The starting design is a nanobody that the model cannot seat with any confidence on its target, endoribonuclease L-PSP from Methanoculleus. The structures here are modeled, so read every effect on binding as a prediction.

Target sequence: MSGQIGLDPATGTLLDTVEGEARQAMENPWAVLLEAGLDFSDAVQTRIYLPDLANFETVNAVYAAYFEEPFPVRSTVEISALPRGARVEIEMIARVR

Starting nanobody: QVQLQESGGGLVQAGGSLRLSCAASGRTISDYIMGWFRQAPGKEREFVATIGAFGGTTYYTDSVKGRFTISRDNAKNTVYLQMNSLKPDDTAVYYCAAVPIGAARGVRVTSFYYWGQGTQVTVSS

In silico complex, binder last:
């Protein structure tokens, strides 16, 4: 699956807070997984891209709420910028059942 | 515990519209994924639509895409299902459902923890 940033699908704009961006970045791939007959339990790898690592704990708390053990393999990557000034991007790879 | 109460059902002619409401109490729905299911007589309860806890991400079963719209108003603690271009096959009891965001796992009946009592929708030809 391609990476997702925290755009509100109804308005096409970023959410107001880092927490909001992270929640939307998690929920956007959720709809794609559902379309494929999958859910978050099928995720095997995730990547979290952050322009500012000061946001790591906030983003991690949001991210972790969507999974239970066994967790997917996760990496967090500091980058210089994301599209549209986004503060988080989340990319998932899911196995087909 | 969140408690859910559906309203807005009724009798409508084919091609008509209805708007269902699901009022929540006990807890705010801002941390819940919400959904609508329906059950026709003699059939299993089936998924209709779901909406994410945040930002308005939605997903629909194929038979209602383009005709039904799920929405939420967290300030009113209410979820809606706008049903347009209704068909006799849409006749069912419609149930509102909720699951905490961290427990969400797909769109099956077993994916949702809290349920309303249902509201009857009858579409006549």
């Amino acid at each position: 699956m391609s990476g997702q940033i925290g755009l509100d699908p109804a308005t096409g704009t970023l959410l107001d807070t880092v927490e909001g961006e992270a929640r939307q970045a998690m929920e956007n791939p959720w709809a794609v997984l559902l379309e494929a007959g999958l859910d978050f339990s099928d995720a095997v790898q995730t990547r979290i891209y952050l322009p500012d690592l000061a946001n790591f704990e906030t983003v991690n708390a949001v991210y972790a709420a969507y999974f239970e053990e066994p967790f997917p393999v996760r990496s967090t990557v500091e980058i210089s910028a994301l599209p549209r000034g986004a503060r988080v991007e989340i990319e998932m790879i899911a196995r087909v059942r | 515990q969140v408690q859910l109460q559906e309203s807005g059902g009724g009798l409508v002619q084919a091609g008509g519209s209805l708007r269902l409401s699901c009022a929540a109490s006990g807890r705010t729905i801002s941390d819940y994924i919400m959904g609508w299911f329906r059950q026709a007589p003699g059939k299993e309860r089936e998924f209709v639509a779901t909406i994410g806890a945040f930002g308005g991400t939605t997903y629909y079963t194929d038979s209602v895409k383009g005709r039904f719209t799920i929405s939420r108003d967290n300030a009113k603690n209410t979820v809606y299902l706008q049903m347009n271009s209704l068909k006799p096959d849409d006749t069912a009891v419609y149930y509102c459902a909720a699951v905490p965001i961290g427990a969400a796992r797909g769109v099956r009946v077993t994916s949702f923890y809290y349920w309303g009592q249902g509201t009857q929708v009858t579409v006549s030809s």

Numbering runs sequentially along each chain. Every round alters the nanobody and is compared with the working design, the best so far.

## Round 1

Q: What follows from A to D at position 53 and T to F at position 57?

A: The design ranks lower. These substitutions add a charge and an aromatic ring to CDR2, but neither version has a reliable pose to explain the drop. The starting design stays.

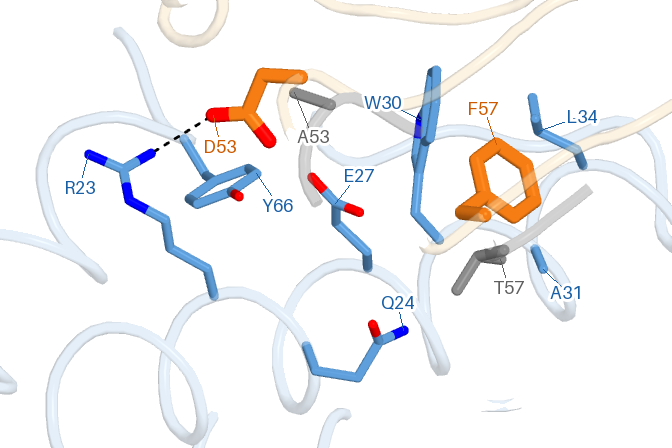
A53D and T57F near target E27 and W30, with old side chains gray, new ones orange and target residues blue. Here and below, any dashes link polar atoms that lie close in one sampled model; some don't hold up in repeat predictions, and the text doesn't count them.

## Round 2

Q: How about I to L at position 51, Y to P at 59 and I to P at 101?

A: By the model, it is less likely to bind. Prolines could constrain CDR2 and CDR3, though without a settled pose that is conjecture. Nothing is kept.

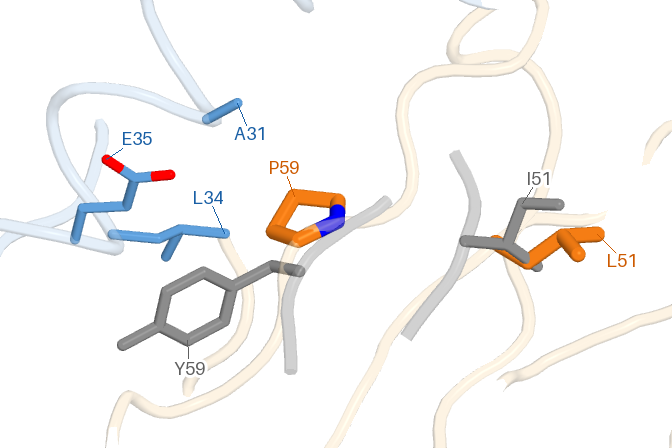
Y59P and I51L with target A31, L34 and E35.

## Round 3

Q: Suppose we try T to V at position 57, V to K at 99 and V to T at 109?

A: Predicted affinity decreases. CDR2 loses a hydroxyl and CDR3 becomes more polar, but the placement remains too uncertain to assign a cause.

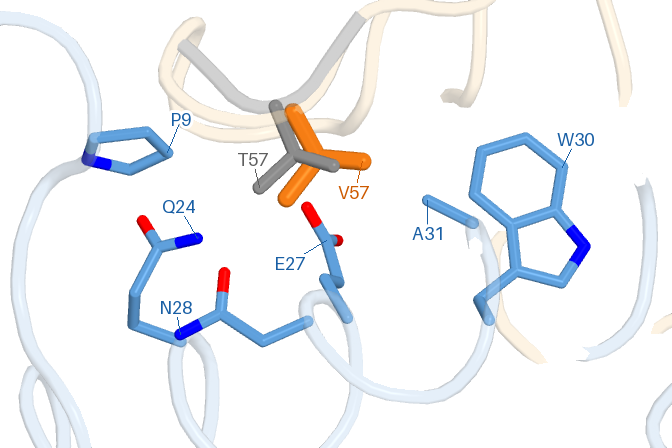
T57V with target E27, W30 and A31.

## Round 4

Q: What about T to D at position 50, I to F at 101 and R to K at 105?

A: We expect a weaker binder. The new acid in CDR2 and the two CDR3 substitutions leave us with no dependable contacts to interpret.

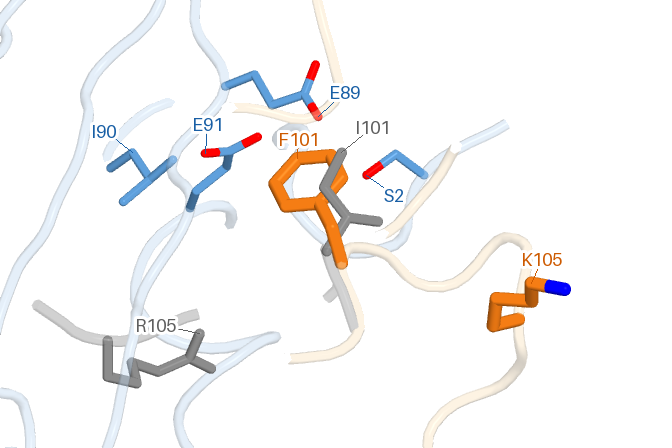
R105K and I101F with target S2, E89, I90 and E91, the old binder laid onto the new pose.

## Round 5

Q: Where do I to L at position 51, G to P at 55 and V to L at 107 lead?

A: To a lower rank. Proline restricts the CDR2 backbone where glycine left it free, but the unresolved pose cannot say whether that matters. We keep the starting design.

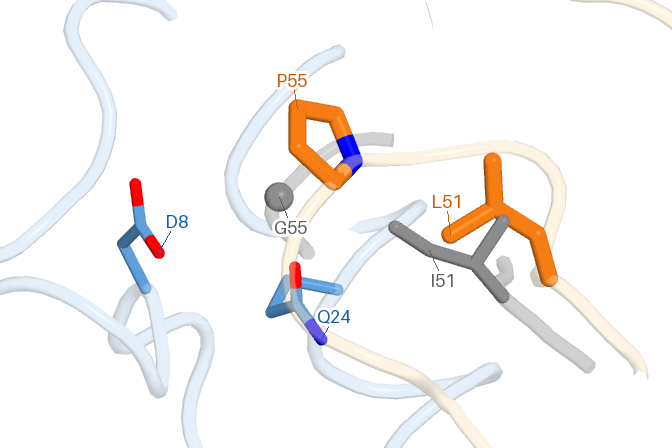
G55P and I51L with target D8 and Q24.

## Round 6

Q: What happens with G to I at position 52 and T to S at 57?

A: The nanobody is more likely to bind, by the model, and becomes the working design. A credible pose appears: in CDR2, I52 rests against the target's helical residues E27, W30 and F40, while S57 meets target W30. Isoleucine offers those aromatic rings a nonpolar surface that glycine lacks, a plausible anchor, although the two substitutions share the credit.

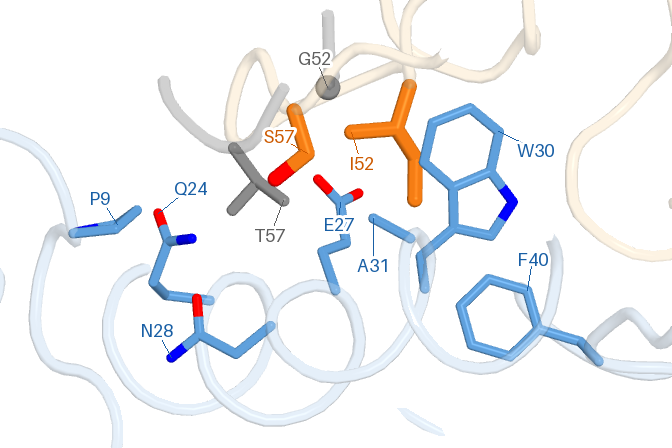
T57S and G52I with target E27, W30 and F40.

## Round 7

Q: And T to V at position 58 with R to P at 105?

A: Predicted affinity decreases sharply, and the pose becomes uncertain. In the working design, T58 only grazes target W30 and A31, while the backbone of CDR3's R105 hydrogen-bonds to target R97. Proline may distort that backbone, but its effect is not isolated. Both are dropped.

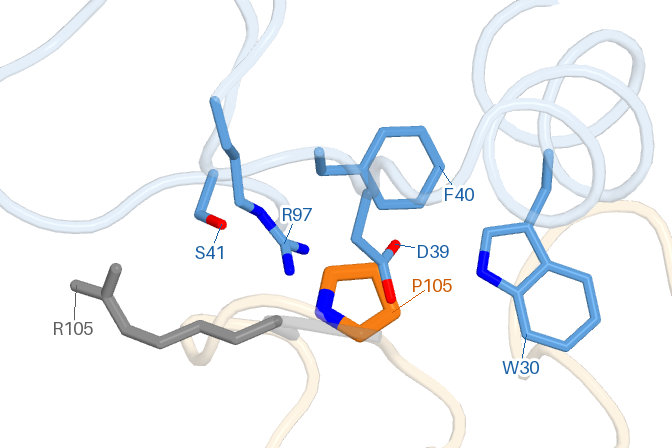
R105P with target D39, S41 and R97, the variant laid onto the earlier pose.

## Round 8

Q: What do Y to R at position 59, G to I at 102 and G to D at 106 do?

A: The design ranks far lower and loses its defined placement. Before substitution, Y59 lies against target L34 and E35, hydrogen-bonding to the latter. G102 makes backbone-to-backbone hydrogen bonds with target A65 and E68, and G106's backbone bonds to target D39. Side chains might crowd these close approaches, so we retain the working design.

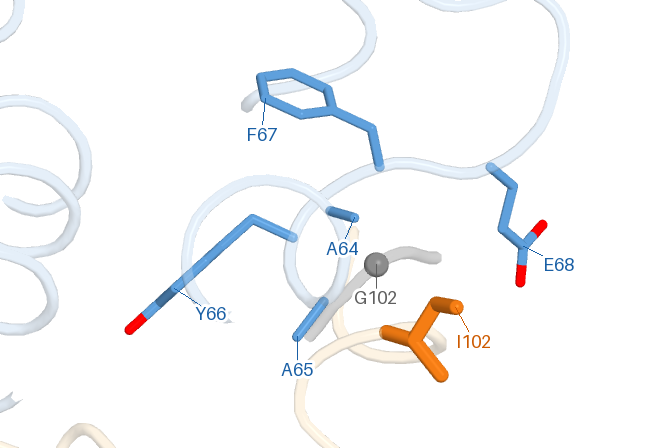
G102I with target A65, Y66 and E68.

## Round 9

Q: How do F to Q at position 54, G to R at 56 and I to V at 101 fare?

A: Predicted affinity increases, and all three carry forward. Where G56 merely brushes target E27, R56 reaches a target loop, forming a salt bridge with D8 and leaning on P9; it also contacts and hydrogen-bonds to target Q24.

Q54 gives up phenylalanine's contacts with target L15, G20 and Q24, keeping those with R23 and E27, including a backbone hydrogen bond to E27. Binder G55 loses its own bond to that glutamate. Like isoleucine, V101 sits against target F40 and Y66. The new charge pair may outweigh the losses, though it is not tested alone.

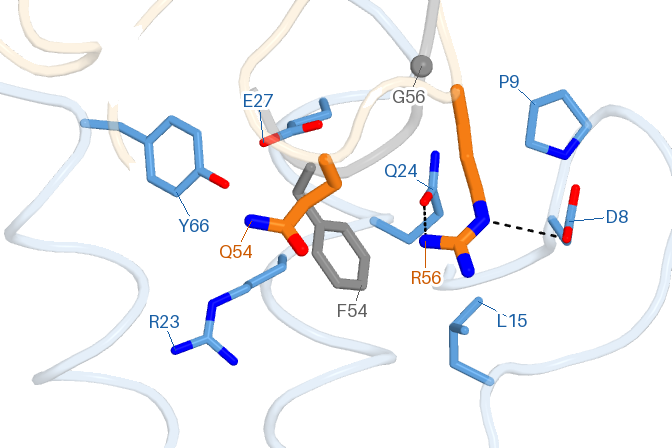
F54Q and G56R with target D8, P9, R23, Q24 and E27.

## Round 10

Q: What comes of G to N at position 102, A to D at 103 and Y to N at 113?

A: A much weaker binder is expected, with no trustworthy pose. Binder A103 and Y113 only skim target E68, so an aspartate at 103 could meet repulsion. Replacing G102 may also disturb its backbone bonds to target A65 and E68. None is adopted.

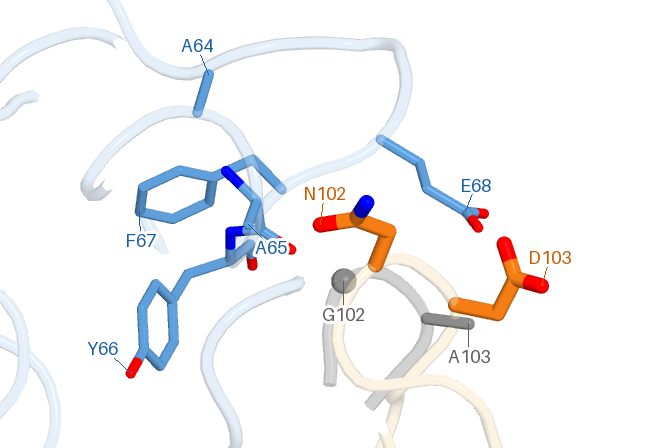
G102N and A103D with target A65 and E68, the variant laid onto the earlier pose.

## Round 11

Q: What if we make Y to S at position 59 and R to V at 105?

A: The model finds binding far less likely and cannot place the variant reliably. Y59 covers target L34 and E35, and R105 now lies against target S41. Shorter side chains may fail to reach these partners, so both originals stay.

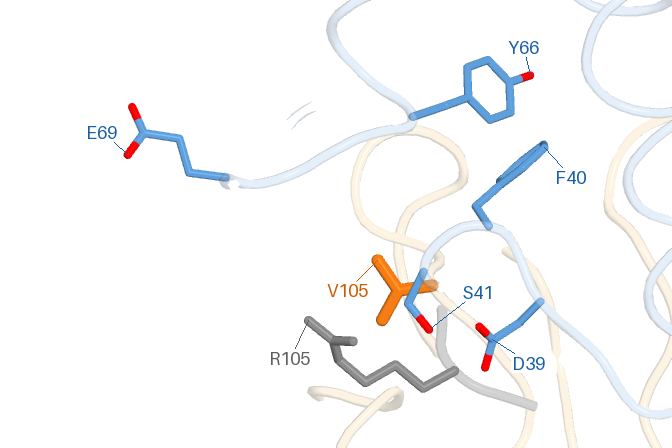
R105V with target D39, F40 and S41.

## Round 12

Q: What does S to V at position 57 do alone?

A: It ranks higher and joins the working design. Serine touches target W30; valine touches both W30 and A31, suggesting that this nonpolar patch suits a small hydrophobic side chain. Valine here was also part of round 3's lower-ranked trio, but with different companions and without I52.

CDR3 adjusts too. R105 gains a backbone hydrogen bond to target D39 and leaves target S41, A104 loses its backbone-to-backbone bond with that serine, and V101 comes off target F40.

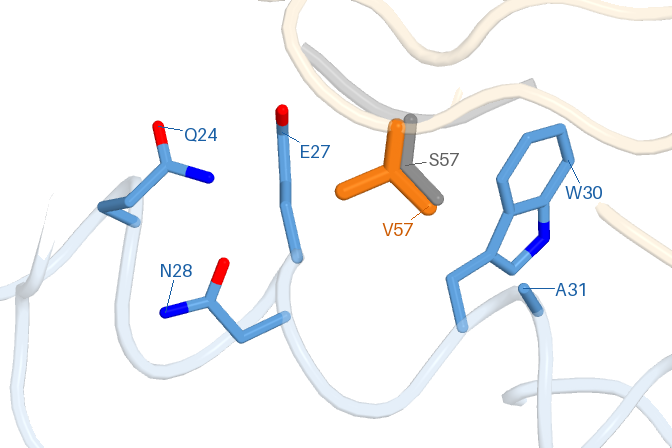
S57V with target W30 and A31.

## Round 13

Q: What about T to A at position 58, A to S at 104 and T to D at 110?

A: We expect a stronger binder and keep all three. A104's backbone still has a hydrogen bond to target S41, whereas S104 bonds to target D39, a natural partner for a hydroxyl. R105 trades its bond to that aspartate for renewed contact with target S41. Position 58 just grazes target A31 either way, and 110 makes no lasting contact. Serine is the visible candidate, but the credit is shared.

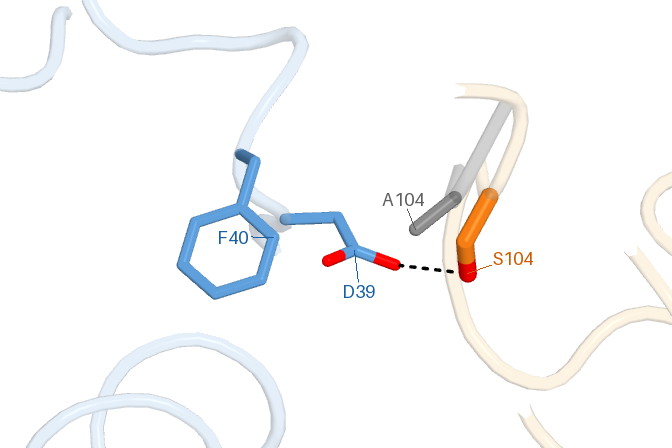
A104S with target D39 and F40.

## Round 14

Q: How does the model take A to N at position 53 and G to A at 106?

A: Predicted affinity decreases steeply, and no firm pose remains. A53 has only glancing contact with target E27, while G106 bonds to target D39 through its backbone. Even a methyl group might upset that geometry, though asparagine could equally crowd the helix. Both are discarded.

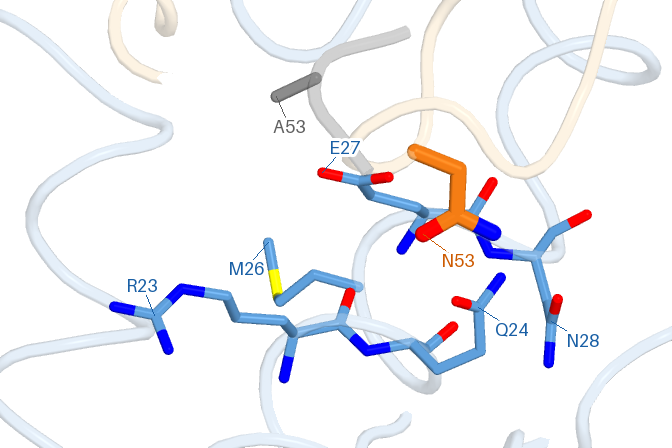
A53N with target R23, Q24 and E27, the variant laid onto the earlier pose.

## Round 15

Q: Next, what of I to V at position 52, R to Y at 105 and G to S at 106?

A: The variant ranks far lower, with its placement in doubt. Valine may fill less of I52's site among target E27, W30 and F40. R105, beside target S41, now forms a salt bridge with target E68 that tyrosine cannot supply. G106's bond to target D39 is also at risk. The working design stands.

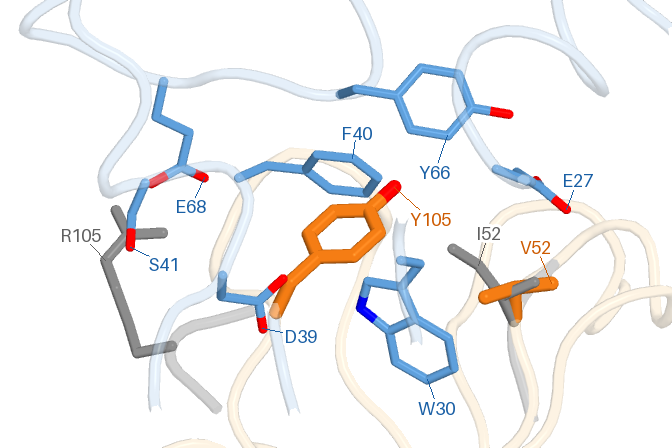
R105Y and I52V with target W30, F40, S41 and E68, the variant laid onto the earlier pose.

## Round 16

Q: What results from G to D at position 102 and G to T at 106?

A: Binding is much less likely, by the model, and the pose is again unreliable. These glycines make backbone hydrogen bonds to target A65 and D39 respectively. Their small size and flexibility may permit those bonds, so both remain.

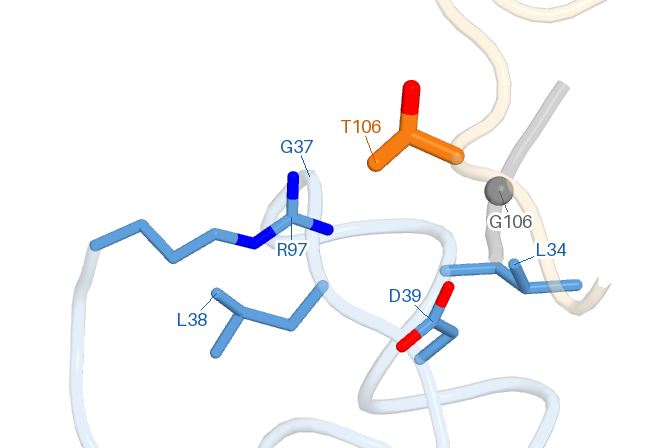
G106T with target L34, D39 and R97.

## What the target favors

The best design comes from round 13 and combines the substitutions of rounds 6, 9, 12 and 13. It ranks far above the start, with moderate confidence in its predicted interface.

Final nanobody: QVQLQESGGGLVQAGGSLRLSCAASGRTISDYIMGWFRQAPGKEREFVATIIAQGRVAYYTDSVKGRFTISRDNAKNTVYLQMNSLKPDDTAVYYCAAVPVGASRGVRVDSFYYWGQGTQVTVSS

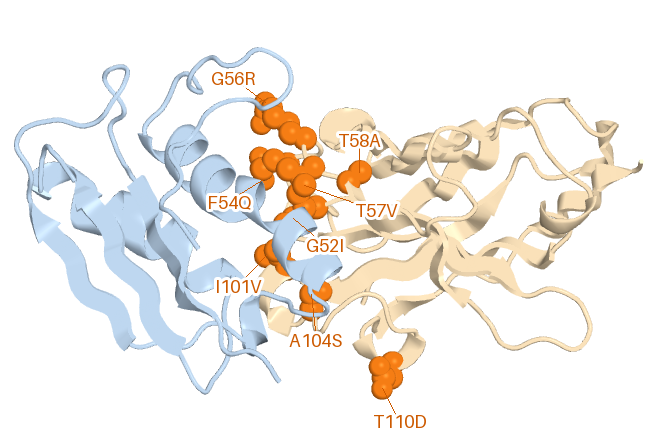
The final complex, with the target pale blue, the binder pale orange and side chains differing from the start as orange spheres.

The predictions favor a largely nonpolar center around target W30, supplied by binder I33, T50, I52 and V57. Beside it, binder Y59 and V107 cover target L34, and binder V101 meets target Y66.

Around that center, they favor partners for the target's acids: arginines at binder 56 and 105 for target D8 and E68, hydroxyl-bearing Y59 and S104 for target E35 and D39, and Q54's backbone for target E27. Binder R108 sits near target R97, an untested pairing of like charges.

They argue against replacing the binder's G102, G106, Y59 or R105. Every variant that does so ranks lower, and far lower once a pose exists. Those substitutions always come with others, so the warning is firmer for the group than for any single position.